Target, PspA-associated domain-containing protein: MIVRIFGDQQYRLDDDRHGPLNELDDAVVTAVERGDQAGYRERFDALLAFVRSNGTPLADDELIGSDVLLPPDDLTFDEAGREFNGEGLVPDPADA
Binder, a nanobody (VHH), as it starts out, with both chains numbered sequentially from their first residue: EVQLVESGGGLVQAGGSLRLSCVASGIDISGTMTAWYRQPPGNERDWVATIFSSRTDSADSVKGRFTVSRDNAKNTLYLQMNSLEPEDTATYYCWDNKHRIWGQGTLVTVSS

Co-folded model of the target and the binder:
Amino acid sequence: MIVRIFGDQQYRLDDDRHGPLNELDDAVVTAVERGDQAGYRERFDALLAFVRSNGTPLADDELIGSDVLLPPDDLTFDEAGREFNGEGLVPDPADA
Amino acid sequence: EVQLVESGGGLVQAGGSLRLSCVASGIDISGTMTAWYRQPPGNERDWVATIFSSRTDSADSVKGRFTVSRDNAKNTLYLQMNSLEPEDTATYYCWDNKHRIWGQGTLVTVSS
Repeated sequence: MIVRIFGDQQYRLDDDRHGPLNELDDAVVTAVERGDQAGYRERFDALLAFVRSNGTPLADDELIGSDVLLPPDDLTFDEAGREFNGEGLVPDPADA
Repeated sequence: EVQLVESGGGLVQAGGSLRLSCVASGIDISGTMTAWYRQPPGNERDWVATIFSSRTDSADSVKGRFTVSRDNAKNTLYLQMNSLEPEDTATYYCWDNKHRIWGQGTLVTVSS
């Protein structure tokens, strides 16, 4: 799975990381839907940290059709309400 | 029906300019993370540029030459391409991250 973080770079994540990534994405969606601003901040930071810690950075010329685009680190709670509302950013692993 | 429709592609000489449009129907792309990708002949799709809110990000290979923008009133994403080079030859696709939808593509050919 290829993940690009806005204003950062692309990372390759092994397929067995898809499930844990999707759980982190769902946790962010839940915090946003509940209006939990502190929970959102913590969970979105954890989502990006997971990608950076578990992913292998790829050069732009090696990256082909990023599977997932993630917002920047400084995404505000209000902005997240627009982006995460009702759906996560990570595709379900059911087809993987 | 939900779709993204790209237009504005064509044949242009090196050094020239084109503006691509991507009109969204059935979904609202204002405030979503939307992007341009391109697929050079015989290659896979490459990321070109992303717009989110009022922020933009672009690949190093197109920085300073390509500008992504959005007109929320028209539900339309734009890509202004300047100083075109032959290696910019590709089919350009619009992508909406929230709805996970591709457009059908518009072909850009840059001749030397």

The effects on binding described here are all predictions, computed from modelled structures, and none has been measured.

## Mutant 1: Gly31Glu and Asp57Glu

The first mutant carries two substitutions, Gly31Glu in CDR1 and Asp57Glu in CDR2. By the score it is level with the incumbent, here the starting design, which stays in place. Gly31 has only marginal contact with the target's helix residues Arg82 and Glu83, while Glu31 lies against Arg82 and forms a salt bridge with it. Asp57 touches the target's Phe6, and its side chain hydrogen-bonds to the backbone of Gly7. Glu57 keeps both contacts and adds a salt bridge with the target's Arg4. Elsewhere, the binder's Arg55 loses its salt bridge with Glu79, and Arg100 loses a hydrogen bond to the backbone of Leu89. The new charge pairs may simply be offset by these losses.

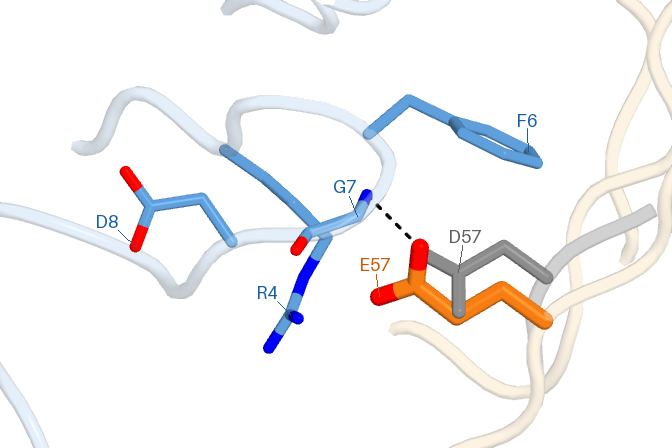
Close-up of Asp57Glu near the target's Arg4, Phe6, Gly7 and Asp8, with the old side chain in gray, the new one in orange and target residues in blue. Each close-up shows one of several predicted models, with close polar atoms joined by dashes; the text counts only contacts that most of the models share.

## Mutant 2: Arg55Ala and Thr56Leu

Two neighbouring CDR2 residues change together, Arg55Ala and Thr56Leu, and predicted affinity is about the same. The incumbent stays. Arg55 rests on the target's Phe6 and forms salt bridges with Asp74, in a loop, and Glu79, in a helix. Ala55 still touches Phe6, but it has no charge and both salt bridges go. Residue 56 sits at the margin of Phe6 either way. The likely reading is that these surface salt bridges contribute little overall, perhaps because a charged side chain must give up water to form them.

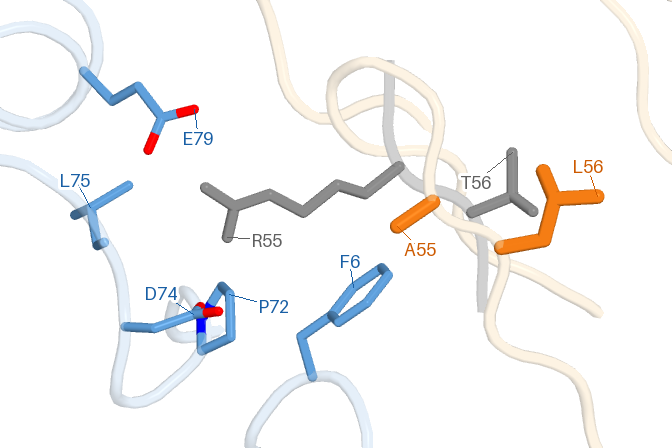
Close-up of Arg55Ala and Thr56Leu, with the target's Phe6, Pro72, Asp74, Leu75 and Glu79.

## Mutant 3: Thr50His and Ser53Lys

With Thr50His and Ser53Lys, both in CDR2, the mutant is far inferior by the score, and the incumbent is kept. Thr50 is a small residue set against the target's Phe6, and Ser53 only grazes Glu79. In the mutant, the model cannot place either new side chain with confidence, so there are no new contacts to interpret. Histidine is considerably larger than threonine, and a lack of room at position 50 is a plausible cause, but the pair was tried together and the blame cannot be divided.

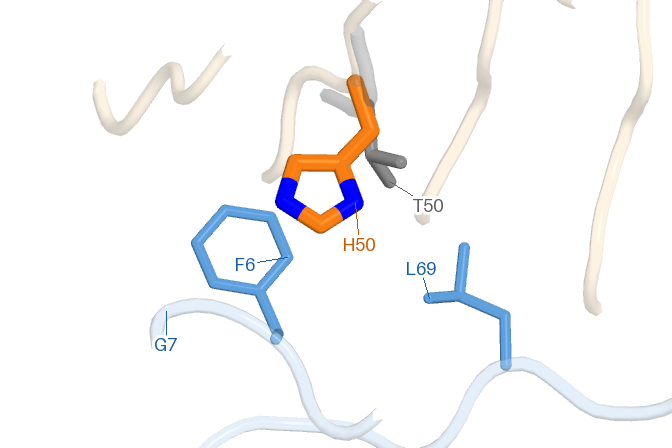
Close-up of Thr50His, with the target's Phe6, Gly7 and Leu69.

## Mutant 4: Thr50Leu and Arg55Gln

This mutant combines Thr50Leu with Arg55Gln, and the modelled interface deteriorates, so the incumbent stays. Leu50 and Gln55 both still touch the target's Phe6, as Thr50 and Arg55 do. Gln55 is uncharged, so the salt bridges with Asp74 and Glu79 disappear. The binder's Met33 and Asp57 also lose their contact with Phe6. Since Ala55 gave up the same salt bridges in mutant 2 at no clear cost, the bulkier Leu50 is the likelier source of trouble, though no variant isolates it.

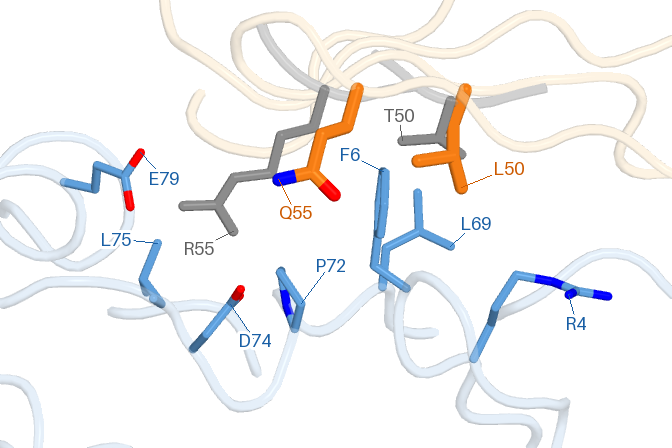
Close-up of Thr50Leu and Arg55Gln, with the target's Arg4, Phe6, Leu69, Pro72, Asp74, Leu75 and Glu79.

## Mutant 5: Gly31Asp and Ala59Val

Gly31Asp in CDR1 and Ala59Val in CDR2 leave the score essentially where it was, and the incumbent does not change. Asp31 now lies against the target's Arg82, and Val59 reaches the target's Asp60, which Ala59 only grazes. Against that, Met33 and Phe52 both lose contact with Phe6, and Phe52 also leaves Glu83. Gains at the rim may be balanced by losses nearer Phe6.

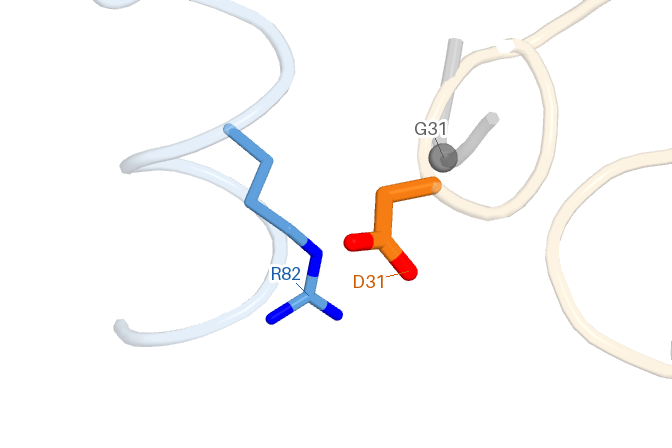
Close-up of Gly31Asp, with the target's Arg82.

## Mutant 6: Phe52Leu

A single substitution in CDR2, Phe52Leu, makes a mutant that is superior by the score, and it becomes the new incumbent. Phe52 spreads over the target's Phe6, Pro72, Leu75, Glu79 and Glu83. Leu52 is smaller and keeps only Pro72, and Met33 loses its contact with Phe6 as well. A list of contacts that shrinks cannot explain a better prediction, so the cause stays open. The lesson is that more contact is not automatically better.

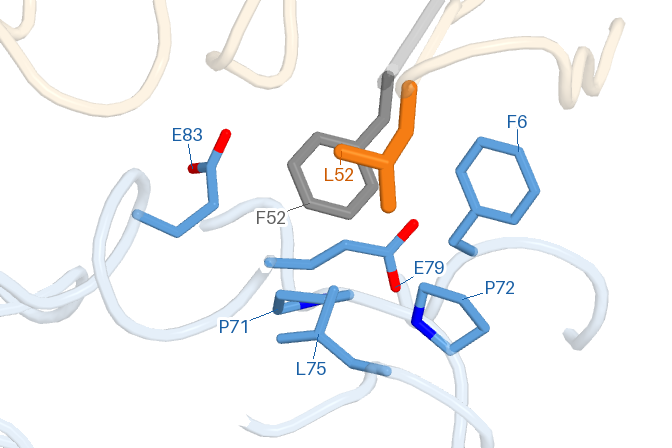
Close-up of Phe52Leu, with the target's Phe6, Pro71, Pro72, Leu75, Glu79 and Glu83.

## Mutant 7: Arg55Trp

Arg55Trp, again in CDR2, stands alone, and predicted affinity is far lower. The incumbent, with Leu52, is retained. Arg55 touches Phe6 and pairs with the acidic Asp74 and Glu79, whereas the model finds no reliable position for Trp55. Losing the charge is unlikely to be the whole story, because Ala55 was tolerated in mutant 2. The size of the rigid aromatic side chain is the more probable problem.

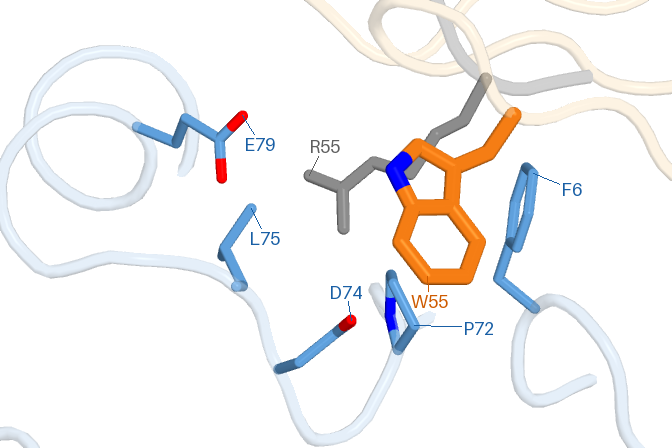
Close-up of Arg55Trp, with the target's Phe6, Pro72, Asp74, Leu75 and Glu79.

## Mutant 8: Thr32Leu and His99Arg

Here Thr32Leu in CDR1 is paired with His99Arg in CDR3. The modelled interface improves, and this mutant becomes the incumbent. Thr32 only grazes Arg82 and Glu83, while Leu32 settles against Arg82, probably along the nonpolar part of that long side chain. Residue 99 has no steady contact with the target before or after. Nearby in CDR3, Lys98 trades a hydrogen bond to the backbone of Arg82 for contact with Glu83, and Arg100 gains one to the backbone of Asp67. Leu32 has the clearer new contact, but the gain belongs to the pair.

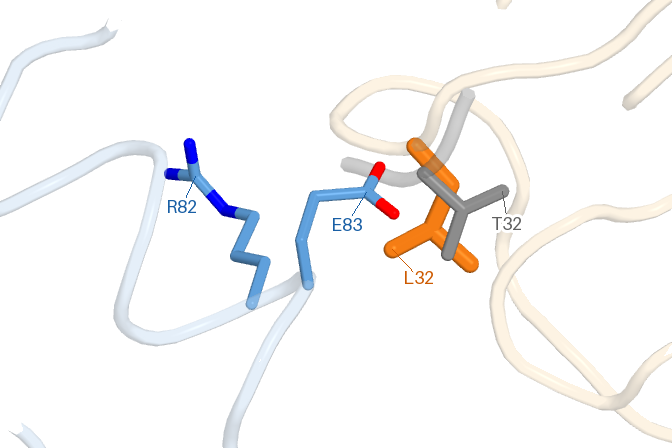
Close-up of Thr32Leu, with the target's Arg82 and Glu83.

## Mutant 9: Thr34Met and Lys98Ala

Thr34Met in CDR1 and Lys98Ala in CDR3 give a mutant with higher predicted affinity, and it takes over as the incumbent. Residue 34 has no steady contact with the target in either form. Lys98 touches Glu83 and hydrogen-bonds to the backbone of Asn85; Ala98 keeps only the touch on Glu83. Around them, Met33 regains Phe6, and Tyr37 now reaches Leu69 and hydrogen-bonds to the backbone of Ser66. In exchange, Thr50 leaves Leu69, and Ser53 and Arg55 lose their polar links to Glu79. The smaller Ala98 may let the binder settle more closely around Leu69, but the two substitutions are not separated.

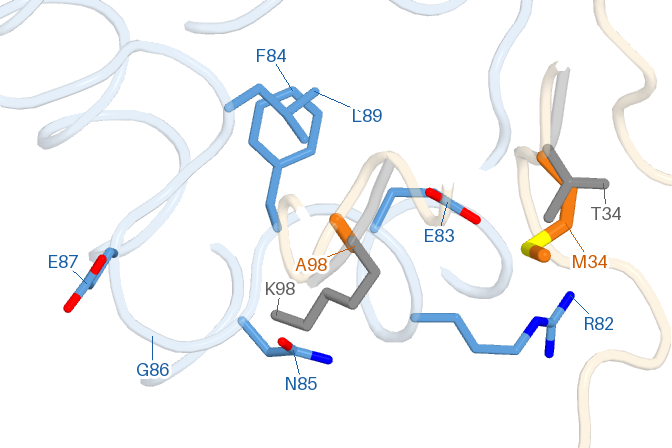
Close-up of Thr34Met and Lys98Ala, with the target's Arg82, Glu83, Phe84, Asn85, Gly86, Glu87 and Leu89.

## Mutant 10: Leu52His and Ala59Thr

Leu52His and Ala59Thr, both in CDR2, produce no real change in the score, so the incumbent remains. Leu52 in this design touches Phe6, Pro72 and Leu75. His52 keeps the first two and drops Leu75. Residue 59 stays at the edge of the target's Asp60. The binder's backbone at Asp28 and Ser30 picks up hydrogen bonds to Arg82, which may make up for the lost contact.

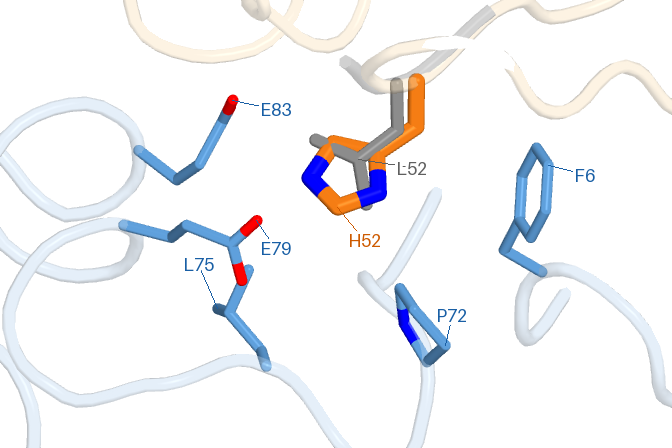
Close-up of Leu52His, with the target's Phe6, Pro72, Leu75, Glu79 and Glu83.

## Mutant 11: Ala98Tyr

Ala98Tyr in CDR3 is made on its own and is far inferior by the score; the incumbent stays. Tyr98 does touch more of the target, adding Asn85 to Glu83, and Arg55 regains its salt bridge with Glu79. But Arg100 loses its hydrogen bond to the backbone of Gly88, and Trp47 loses Leu69. The bulk of tyrosine probably disturbs its neighbours by more than its own contacts return.

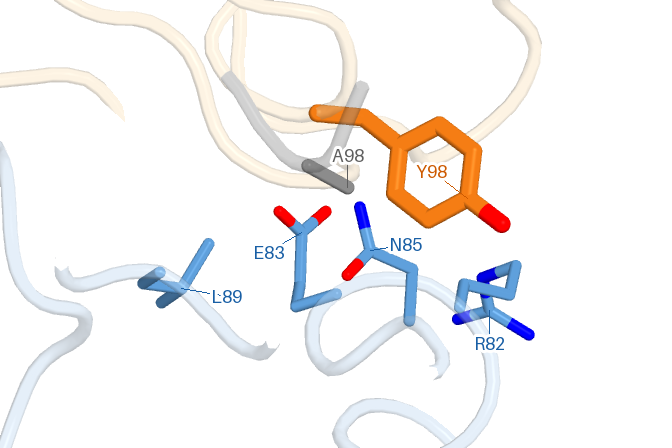
Close-up of Ala98Tyr, with the target's Arg82, Glu83, Asn85 and Leu89.

## Mutant 12: Asn97His and Arg100Glu

Two CDR3 substitutions, Asn97His and Arg100Glu, come together, and the modelled interface deteriorates badly. The incumbent is kept. His97 retains the hydrogen bond to the backbone of Leu69 and adds contacts with Leu89 and Glu83. Arg100, which hydrogen-bonds to the backbone of Gly88 and rests on Pro91, becomes a glutamate with no steady contact. Tyr37 also loses both Ser66 and Leu69. Reversing the charge beside an acidic stretch of the target that includes Glu87 is a likely cause, though His97 cannot be cleared.

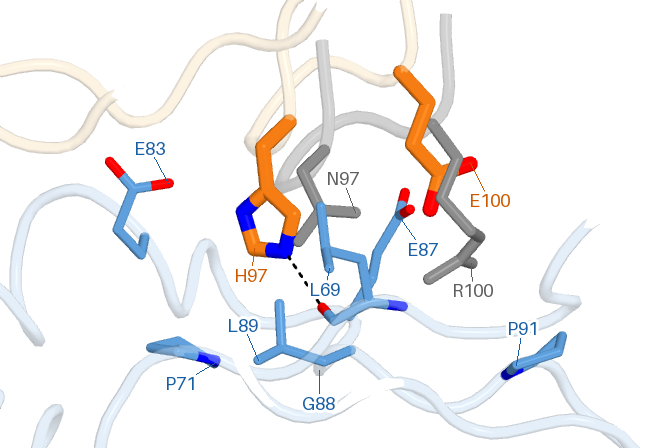
Close-up of Asn97His and Arg100Glu, with the target's Leu69, Pro71, Glu83, Glu87, Gly88, Leu89 and Pro91.

## Mutant 13: Arg55Met

Arg55Met, alone in CDR2, scores about as well as the incumbent and does not replace it. Arg55 here touches Phe6 and forms a salt bridge with Asp74. Met55 keeps Phe6 and, being uncharged, cannot keep the salt bridge. Leu52 also lets go of Leu75, while the backbone at Asp28 and Ser30 gains hydrogen bonds to Arg82. As with Ala55, the charge at this position seems dispensable.

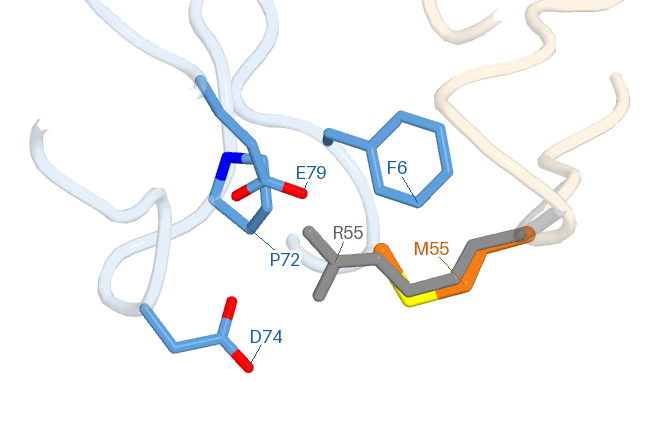
Close-up of Arg55Met, with the target's Phe6, Pro72, Asp74 and Glu79.

## Mutant 14: Leu52Lys and Arg99Leu

With Leu52Lys in CDR2 and Arg99Leu in CDR3, predicted affinity is roughly equal to the incumbent's, and the incumbent stays. Lys52 holds on to Phe6 and Pro72 and forms salt bridges with the target's Glu79 and Glu83, a sensible match of charges. Leu99 stays on the fringe near Asn85, as Arg99 does near Arg82 and Asn85. The new salt bridges bring no visible net gain, perhaps because burying lysine's charge costs about as much as the pairing returns.

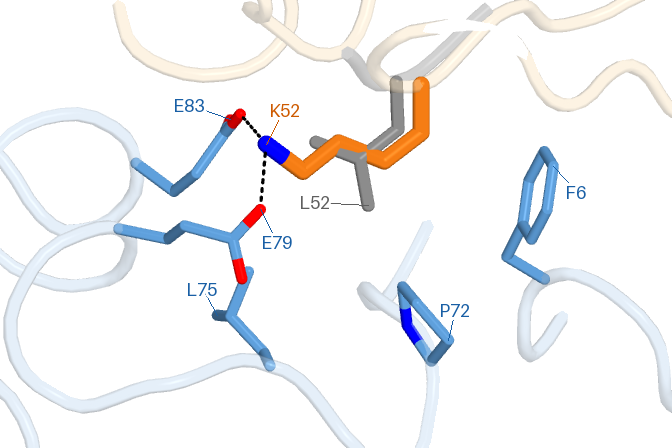
Close-up of Leu52Lys, with the target's Phe6, Pro72, Leu75, Glu79 and Glu83.

## Mutant 15: Ser30Gly and Leu52Ile

Ser30Gly in CDR1 and Leu52Ile in CDR2 leave the modelled interface neither better nor worse, and the incumbent holds. Ile52 touches Phe6, Pro72 and Glu83, giving up Leu75. The backbone at Gly30 and Asp28 hydrogen-bonds to Arg82, and Arg55 regains Glu79. Isoleucine and leucine are similar in size and greasiness, which fits the small effect.

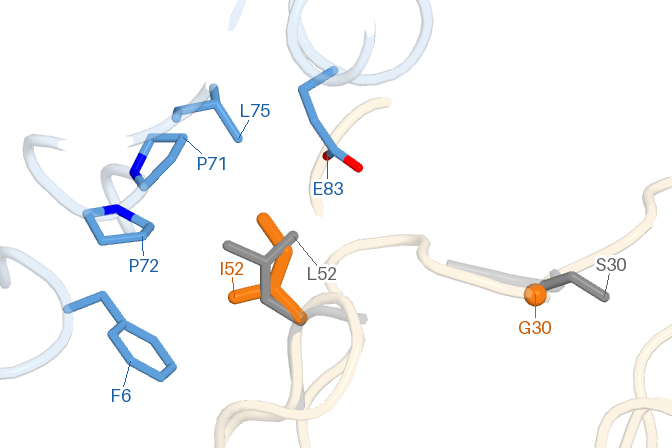
Close-up of Ser30Gly and Leu52Ile, with the target's Phe6, Pro71, Pro72, Leu75 and Glu83.

## Mutant 16: Leu32Ile and Arg99Tyr

This mutant joins Leu32Ile in CDR1 to Arg99Tyr in CDR3, and it is far inferior by the score. The incumbent remains. Ile32 still lies against Arg82, and Tyr99 stays near Asn85 without settling on it. These contacts do not account for so large a drop. The aromatic bulk at position 99 is a possible culprit, since the isoleucine change is mild, but that is a guess about a pair.

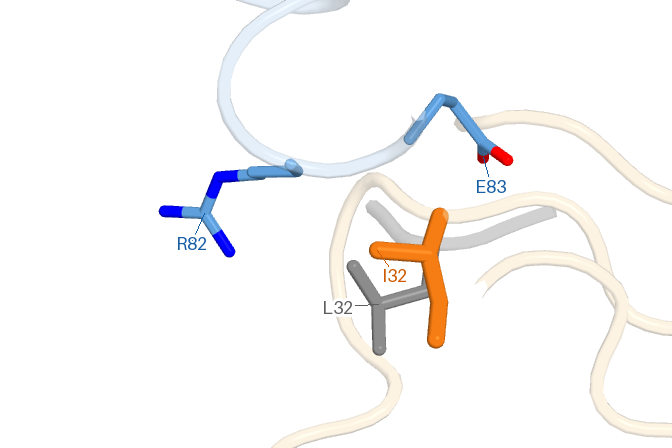
Close-up of Leu32Ile, with the target's Arg82 and Glu83.

## Mutant 17: Trp95Phe and Asn97Ile

Trp95Phe and Asn97Ile, both in CDR3, lower the predicted affinity, and the incumbent is kept. Trp95 only skirts Leu69, and Phe95 has no steady contact. Asn97 touches Leu69 and hydrogen-bonds to its backbone through the side chain. Ile97 keeps the touch, but its hydrocarbon side chain cannot form the hydrogen bond. Arg100 gains a hydrogen bond to the backbone of Val90, which does not rescue the score. The missing bond at 97 is a reasonable explanation, with some doubt left by Phe95.

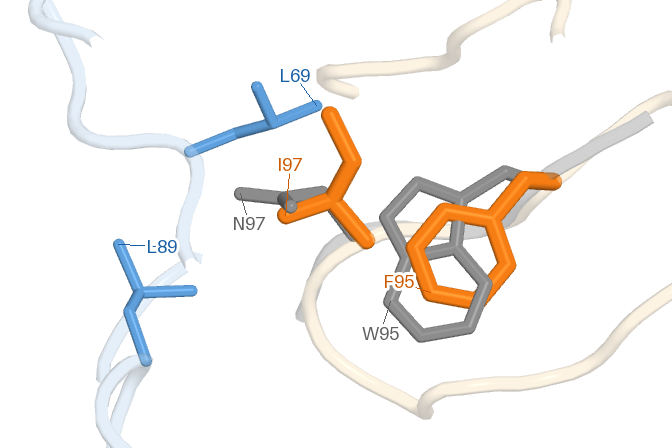
Close-up of Trp95Phe and Asn97Ile, with the target's Leu69 and Leu89.

## Mutant 18: Leu32Arg and Arg55Lys

Leu32Arg in CDR1 and Arg55Lys in CDR2 come out even with the incumbent, which stays. Lys55 has the same charge as arginine and preserves both the contact with Phe6 and the salt bridge with Asp74. Arg32 merely grazes Arg82 and Glu83, where Leu32 sits firmly against Arg82; two positive charges are poor neighbours. Ser53 gains a hydrogen bond to Glu79, and Asn97 loses its packing against Leu69. These shifts seem to cancel.

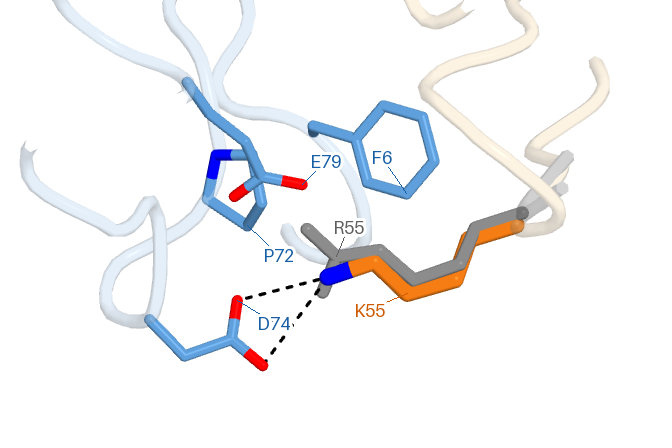
Close-up of Arg55Lys, with the target's Phe6, Pro72, Asp74 and Glu79.

## Mutant 19: Asp57Lys

Asp57Lys is a single CDR2 substitution, and the mutant is inferior by the score, leaving the incumbent in place. Asp57 hydrogen-bonds to the backbone of Gly7 and touches Phe6. Lys57 touches both residues but makes no such bond. Tyr37 loses Ser66 and Leu69, and Trp47 loses Leu69, while the backbone at Asp28 and Ser30 gains Arg82. A positive charge is also a poor choice near the target's Arg4, which Glu57 could pair with in mutant 1.

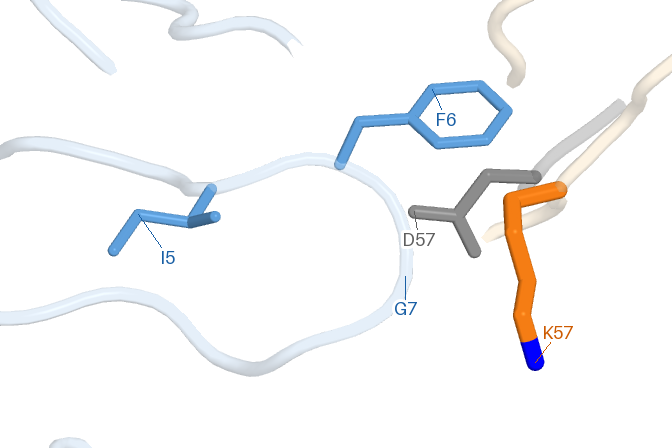
Close-up of Asp57Lys, with the target's Ile5, Phe6 and Gly7.

## The final design

The best design is mutant 9, which carries Thr32Leu, Thr34Met, Phe52Leu, Lys98Ala and His99Arg. By the score it is far superior to the starting nanobody, and its modelled interface is a confident one. Its sequence: EVQLVESGGGLVQAGGSLRLSCVASGIDISGLMMAWYRQPPGNERDWVATILSSRTDSADSVKGRFTVSRDNAKNTLYLQMNSLEPEDTATYYCWDNARRIWGQGTLVTVSS

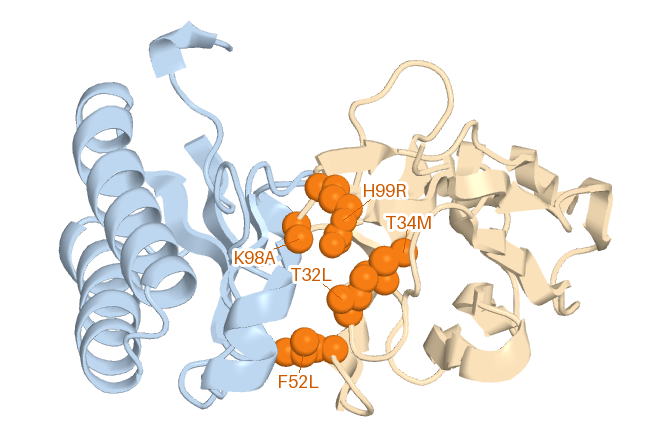
The whole final complex, with the target in pale blue, the binder in pale orange and the side chains that differ from the start as orange spheres.

## What this target wants from a binder

The predictions favor a binder that fits closely around the target's Phe6 and Leu69 and reaches the loop from Gly88 to Pro91. Met33, Thr50, Leu52, Arg55 and Asp57 gather at Phe6, while Met33, Tyr37, Trp47 and Asn97 meet Leu69.

Position 50 appears to need a small side chain: both larger replacements came with losses, though always beside a second substitution. Position 52 is more forgiving. Leucine beat phenylalanine outright, and histidine, lysine and isoleucine then did about as well as leucine in paired mutants. Position 55 accepts alanine, methionine or lysine, so its salt bridges look optional, but tryptophan is to be avoided.

Position 57 favors an acidic side chain that can hydrogen-bond to the backbone of Gly7; lysine is predicted to be worse. At 97, asparagine's hydrogen bond to the backbone of Leu69 seems worth keeping, and at 100, arginine looks far safer than glutamate, though neither position was tested alone.

Position 98 should stay small, as tyrosine alone was very costly. Leucine at 32 suits the side of Arg82, but its benefit arrived together with Arg99. Tyrosine at 99 is best avoided, with the caution that it too was tested only in a pair.

Two habits follow. Judge a substitution by what it does to its neighbours as well as by its own contacts, and do not expect an added salt bridge at the rim to raise predicted affinity by itself.